# Designing a nanobody against an HPt domain-containing protein

The target is an HPt domain-containing protein from Tepidamorphaceae.

Target sequence: MEKRMGRSANTHRTPEAISVTPTAPPVDLVHLTRHSLGDTELEREVLQLFVAQSSVYLNRLKEASNGEQWRRATRTISGAARGIGAWNLAASADTAALFGHNVEDDRSRNAIIDVENQITLVNAYIRSLFLIH

Starting nanobody, numbered sequentially rather than by an antibody scheme: EVQLVESGGGLVQAGGFLRLSCELRGSTSRLLGVAWFRQAPGKEREFVAGMNYFTYYAEFVKGRFTISRDNAKSTVYLQMSSLKPEDTAIYFCARSDDFFQVEYPEDFDYWGRGTQVTVSS

Computed backbone of the complex, before any changes:
């Protein structure tokens, strides 16, 4: 009997498999190692710098008072995220960029919240790497 | 405070090559968020190549230039080959405090004075 054919064995994973991004760590360390050419001291340094700078980046987004400031803030977060392989954070920043700065738009407020949540996840992950190693 | 010191410009014949250097000095020695821009007479400053973890090149580069770094010397290089008269310009090194920004001149906080590259026919 096929409970959805052979793909039924995949049914417990189907909602997760439908996700564009597999359940992956908040930072893609393979990406980081590939582009650092295996320089682990550079990798550590850049991850630590991201943690140190991420609140500055977030505050710039929260405090943006016009479209140019908003656009620079979202570009900065997206670029920093892509640089360390934080793909979900980059996607949140790109989504924020699509909404633009609009003080009456709940979507802009929610976009800031989403970016902040992703930064929190990324920073917690990075900190966990240095506590163990 | 933060200083960018370019060197390596000069006069070269078409088809030639040149290596520009940008030494970063100051309280931050990171070689990320650094880019080369150029400005020909009568034109706006335009992006040439930039670096964060990724390297980025303007379309007109078409594999002729390579950006690289030497962390020990706090120096970023632009190796230019197959030079054309159209490459004649002042080349500027720029640094962003946001070190992941590499393409938009308005996002860069520190600029060198530039080095002249002249490519003769």
């Amino acid at each position: 009997m096929e409970k959805r054919m052979g793909r039924s064995a995949n049914t417990h994973r189907t909602p997760e498999a439908i996700s564009v991004t597999p359940t992956a760590p908040p930072v893609d360390l393979v990406h980081l190692t590939r582009h650092s050419l295996g320089d682990t001291e550079l990798e550590r340094e850049v991850l630590q710098l991201f943690v140190a700078q991420s609140s500055v980046y977030l505050n710039r987004l929260k405090e943006a008072s016009n479209g140019e400031q908003w656009r620079r803030a979202t570009r900065t977060i997206s670029g920093a995220a892509r640089g360390i392989g934080a793909w979900n954070l980059a996607a949140s920043a790109d989504t924020a960029a699509l909404f633009g700065h609009n003080v009456e738009d709940d979507r802009s407020r929610n976009a800031i919240i989403d970016v902040e949540n992703q930064i929190t996840l990324v920073n917690a992950y990075i900190r966990s790497l240095f506590l163990i190693h | 405070e933060v200083q960018l010191v370019e060197s390596g410009g000069g006069l070269v014949q078409a088809g030639g090559f040149l290596r520009l250097s940008c030494e970063l000095r100051g309280s931050t020695s990171r070689l990320l968020g650094v880019a080369w821009f150029r400005q020909a007479p009568g034109k706006e400053r335009e992006f040439v190549a930039g670096m964060n973890y990724f390297t980025y090149y303007a379309e007109f580069v078409k594999g002729r230039f390579t950006i690289s770094r030497d962390n020990a010397k706090s120096t970023v290089y632009l190796q230019m080959s197959s030079l054309k008269p159209e490459d004649t310009a002042i080349y500027f090194c720029a640094r962003s405090d946001d070190f992941f920004q590499v393409e938009y001149p308005e996002d860069f906080d520190y600029w060198g004075r530039g080095t002249q590259v002249t490519v003769s026919s």

All structures and binding effects here are computed, not measured.

Round 1. With F100M, the binder is predicted to be looser than the starting design. Neither phenylalanine nor methionine at this CDR3 position yields a reliable placement on the target, so contacts cannot explain the difference. Phe100 stays.

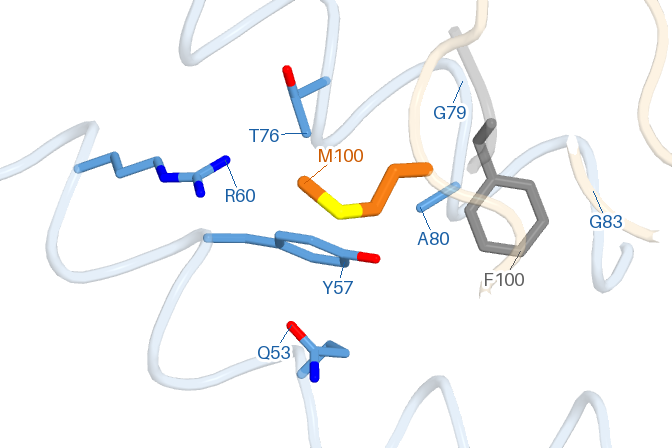
F100M, with the old side chain in gray, the new one in orange and target residues, including Thr76, Ala80 and Gly83, in blue. In every panel, a dashed line is a polar contact in that particular model; the description keeps to bonds found in a majority of the models.

Round 2. The predicted affinity conferred by Y53W far exceeds that of the starting design. The nanobody now has a defined pose, with Trp53 in CDR2 resting against target Leu32, His35, Val46 and Gly83. The larger ring plausibly covers this mostly nonpolar patch better than tyrosine can. Y53W is carried forward.

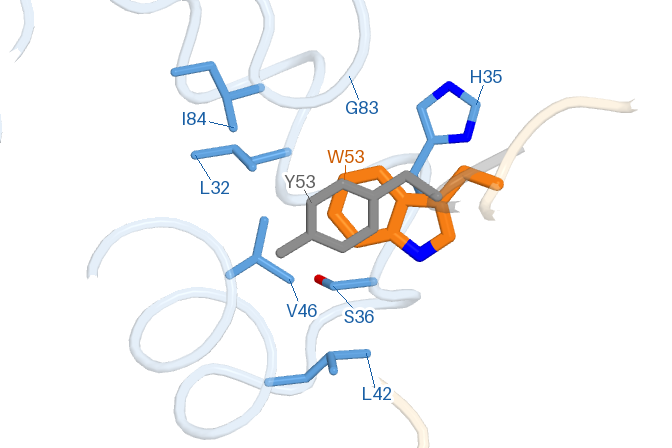
Y53W beside target Leu32, His35, Val46 and Gly83.

Round 3. Y57W and F100G together probably make no difference to predicted binding. Binder position 57 goes from grazing target Asn10, Thr11 and His12 to having no stable partner. Phe100 lies against target Val46, Leu49, Phe50, Ala80, Gly83 and Ile84, whereas glycine only brushes Gly79 and Ala80. The nanobody docks differently, which may mask the loss of the ring. Neither mutation is kept.

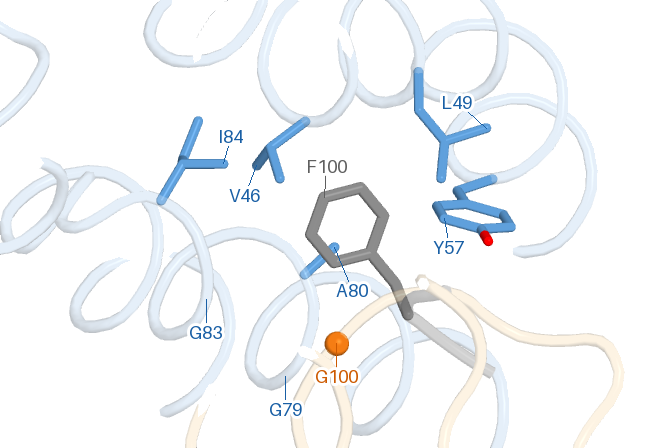
F100G beside target Val46, Leu49, Ala80 and Ile84.

Round 4. F54L and E106F give a poorer predicted binder than the best design so far. Leu54 retains phenylalanine's contact with target His35 and adds Gly83. Position 106 trades a salt bridge to target Arg72 for packing against Arg75. Losing that charge pair may hurt, but the pose also moves and neither mutation is tested alone. Both are dropped.

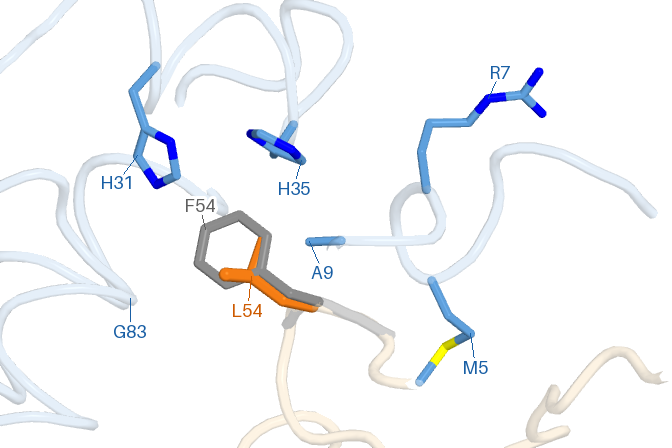
F54L near target His31, His35 and Gly83, with the old binder overlaid on the new pose.

Round 5. With L32V and F54M, the binder is expected to be tighter than the best design so far. Binder position 32 has no lasting target contact either way. Met54 reaches target His31 as well as His35, perhaps because a flexible chain fits there better than a rigid ring. As the pose adjusts, Trp53 gains target Leu42 and a hydrogen bond to the Gly83 backbone. The mutations share the credit, and both are kept.

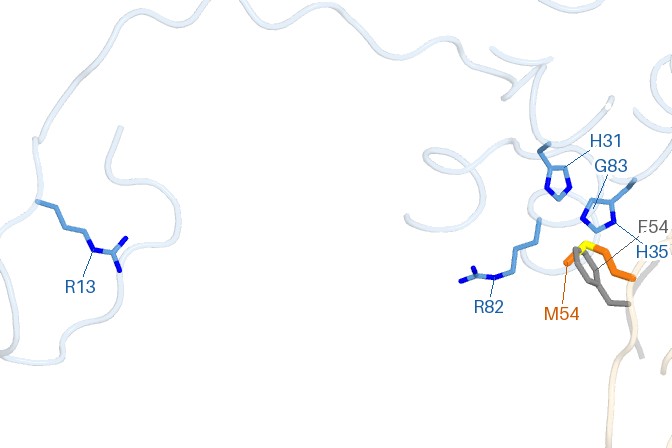
F54M beside target His31, His35 and Gly83.

Round 6. The computed affinity with D98T and F100V falls far below that of the best design so far. Thr98 still touches target Gln53 but lacks aspartate's hydrogen bonds to Gln53 and Tyr57. Val100 loses the whole hydrophobic patch that phenylalanine covers, suggesting that it is too short, though the two effects cannot be separated. The pair is discarded.

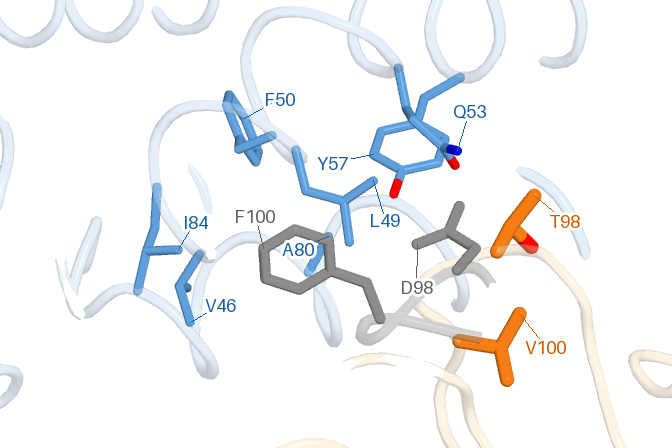
D98T and F100V with target Val46, Phe50, Gln53 and Tyr57.

Round 7. D98E is predicted to impair binding. The longer acid exchanges the hydrogen bonds to target Gln53 and Tyr57 for a salt bridge to Arg60. The pose moves, and binder Glu106 and Asp107 pair with target Arg75. Extra salt bridges apparently do not guarantee a better fit, and Asp98 stays.

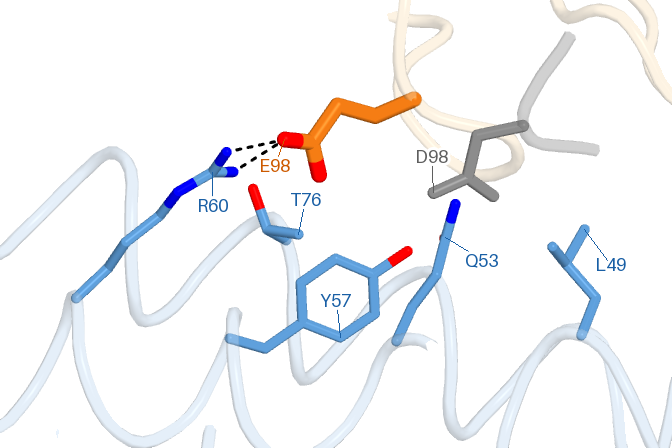
D98E beside target Gln53, Tyr57 and Arg60.

Round 8. D98Q leaves the modelled binder on par with the best design so far. Gln98 also gives up the hydrogen bonds and only skims target Gln53 and Arg60. The pose holds, however, and binder Gln101 gains a hydrogen bond to the target's Thr76 backbone. Aspartate's bonds therefore look dispensable, and glutamate's problem may be the accompanying shift. D98Q is not adopted.

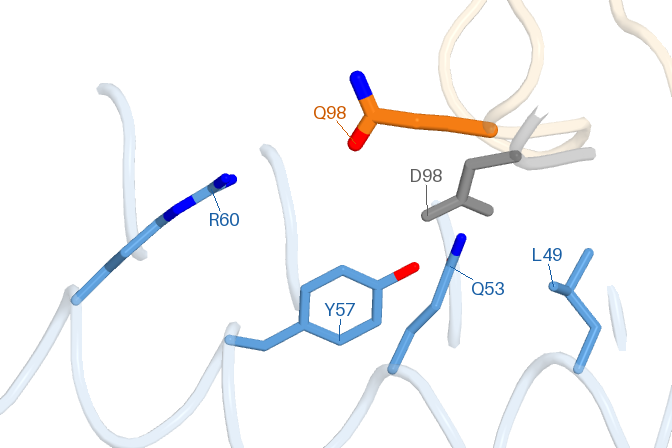
D98Q beside target Gln53, Tyr57 and Arg60.

Round 9. With F99W and F100E, the binder is predicted to be far looser than the best design so far. Where Phe99 touches only target Val46, Trp99 spreads over the patch that Phe100 had occupied. Glu100 instead meets target Thr76 and forms a salt bridge with Arg72. A charge suits that greasy patch poorly, and moving the neighboring ring in does not seem to compensate. Both are dropped.

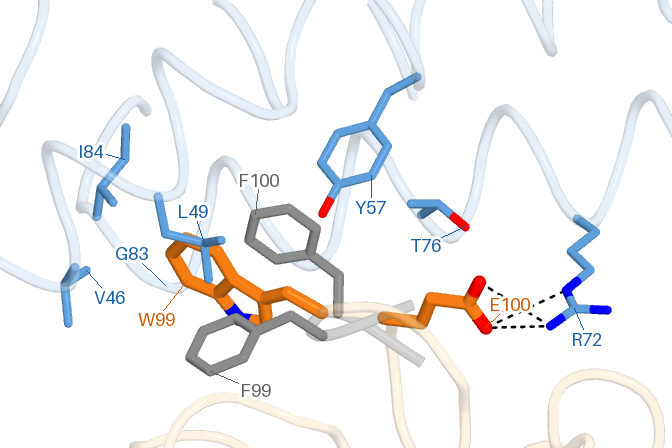
F99W and F100E near target Val46, Arg72, Thr76 and Ile84, with the old binder overlaid on the new pose.

Round 10. The predicted affinity with R30Y and Y104L roughly equals that of the best design so far. Arg30 in CDR1 forms salt bridges with target Asp39 and Glu45. Tyrosine replaces them with a hydrogen bond to Glu45 and preserves the contact with Leu42. Position 104 switches from target Arg72 to Arg75. Both sites may be tolerant, or their effects may cancel. Neither mutation is kept.

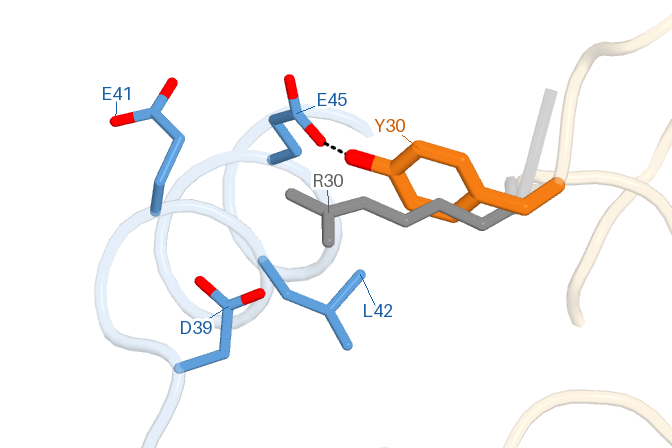
R30Y beside target Asp39, Leu42 and Glu45.

Round 11. F100I is expected to impair binding severely. Ile100 merely grazes target Thr76, losing Val46, Leu49, Phe50, Ala80 and Ile84 as the pose shifts. This single mutation suggests that being hydrophobic is not enough: the patch seems to need the reach and flat face of a ring. Phe100 stays.

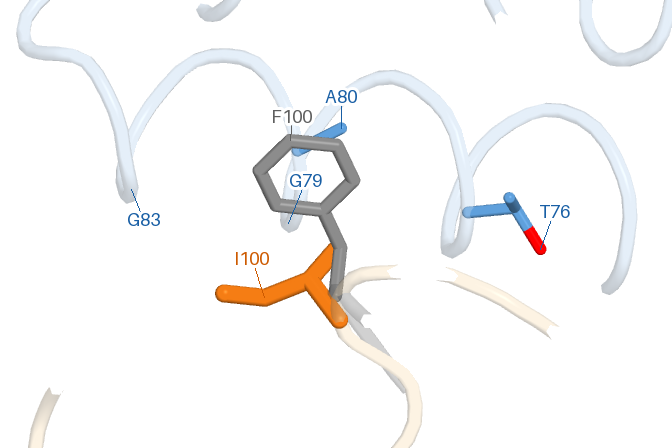
F100I near target Thr76, Gly79, Ala80 and Gly83, with the old binder overlaid on the new pose.

Round 12. G33A and F108L give a better predicted binder than the best design so far. Neither position makes a stable target contact before or after, so the effect is presumably indirect, perhaps through how the loops sit. In the adjusted pose, binder Gln101 hydrogen-bonds to the backbone of target Thr76. Binder Glu106 gains a backbone hydrogen bond to Arg72 and a salt bridge with Arg75. Both mutations are carried forward.

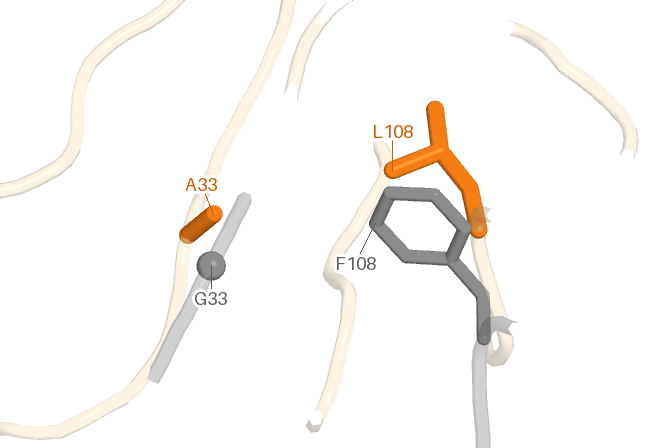
G33A and F108L, with no target residue near enough to be drawn.

Round 13. With Y104F, predicted binding is on par with the best design so far. Either ring leans on target Arg75, so the tyrosine hydroxyl appears to add little. Tyr104 stays.

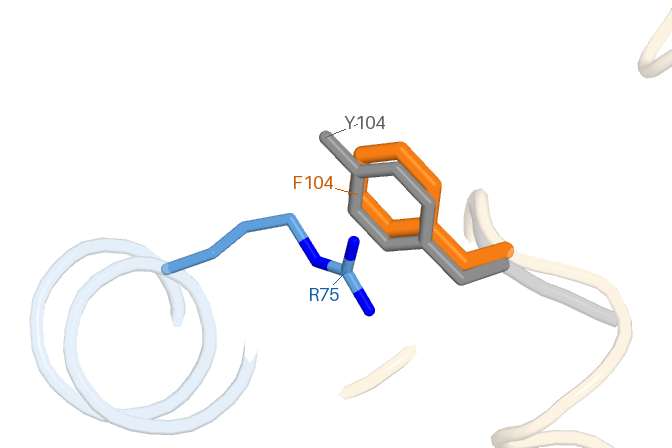
Y104F beside target Arg75.

Round 14. The modelled affinity with S29F and W53F trails that of the best design so far. Position 29 has no lasting target contact in either form. Phe53 still touches target Leu32, His35 and Val46, but loses Ser36, Leu42 and Glu43. It rests on Gly83 without the ring NH that lets tryptophan donate a hydrogen bond. The smaller ring is the likelier cause, though S29F may contribute. Both are dropped.

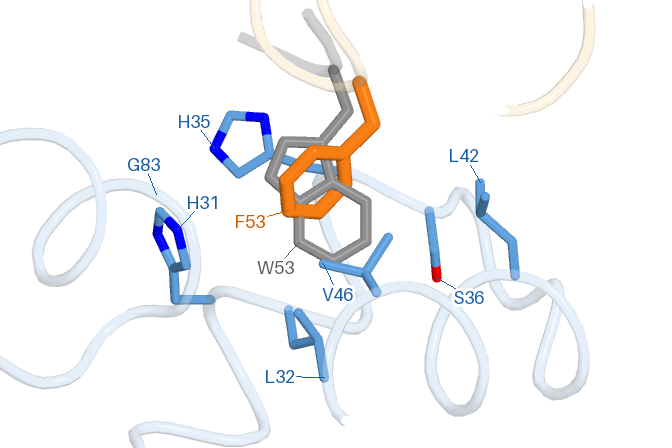
W53F among target Leu32, His35, Ser36, Leu42, Val46 and Gly83.

Round 15. M54V and F100L are predicted to weaken binding greatly. Val54 holds on to target His35 but loses His31 and Gly83. Leu100 leaves the hydrophobic patch for target Thr76 as the pose moves. This echoes isoleucine at the same position, although the shorter residue at 54 may add to the loss. Neither is kept.

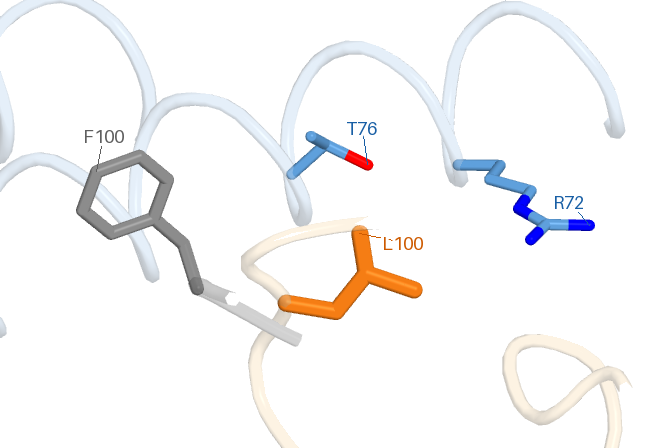
F100L near target Arg72 and Thr76, with the old binder overlaid on the new pose.

Round 16. F99L gives a poorer predicted binder than the best design so far. Phe99 sits against target Val46 and Leu49, while leucine hardly reaches Leu49. The pose shifts, and Trp53 loses target Leu32, His35 and Ser36, so Phe99 may help position more than its own loop. The mutation is discarded.

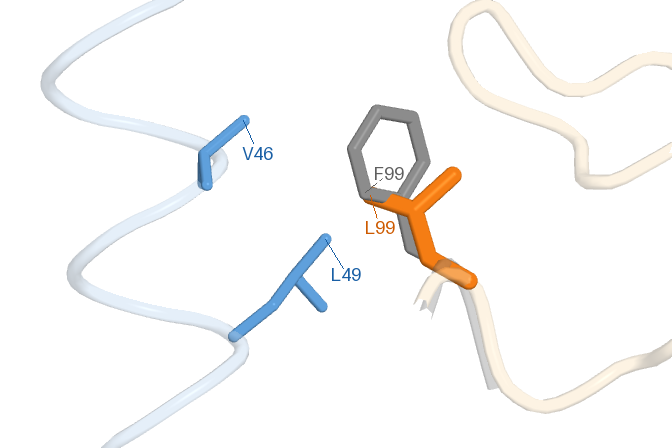
F99L beside target Val46 and Leu49.

The best design overall comes from round 12 and carries L32V, G33A, Y53W, F54M and F108L. It has a confidently modelled interface and is predicted to bind far better than the starting nanobody.

Final sequence: EVQLVESGGGLVQAGGFLRLSCELRGSTSRLVAVAWFRQAPGKEREFVAGMNWMTYYAEFVKGRFTISRDNAKSTVYLQMSSLKPEDTAIYFCARSDDFFQVEYPEDLDYWGRGTQVTVSS

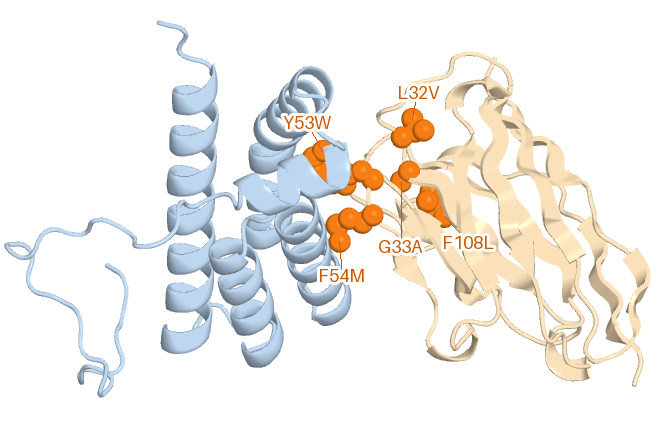
The final complex, with the target in pale blue, the binder in pale orange and the side chains that differ from the start as orange spheres.

For this target, the predictions favor aromatic anchors on its nonpolar helical surface. Binder Trp53 covers the area around target Leu32, His35 and Val46 and hydrogen-bonds to the Gly83 backbone. Binder Phe100 covers Val46, Leu49, Phe50, Ala80 and Ile84, with Phe99 alongside. A flexible Met54 against the target's histidines is favored together with binder Val32, as is the pair Ala33 and Leu108 outside the contact surface.

Around that core, binder Arg30 meets target Asp39 and Glu45, while binder Glu106 and Asp107 meet Arg75 and Arg72. This rim looks more forgiving, accepting glutamine at 98 or phenylalanine at 104. The predictions argue against glutamate at 98, smaller side chains at 53 or 99, and giving up core packing for salt bridges. Above all, they favor keeping the ring at 100: every aliphatic or charged replacement tried, alone or in a pair, fares worse, and the glycine variant breaks even only with a second mutation and a different pose.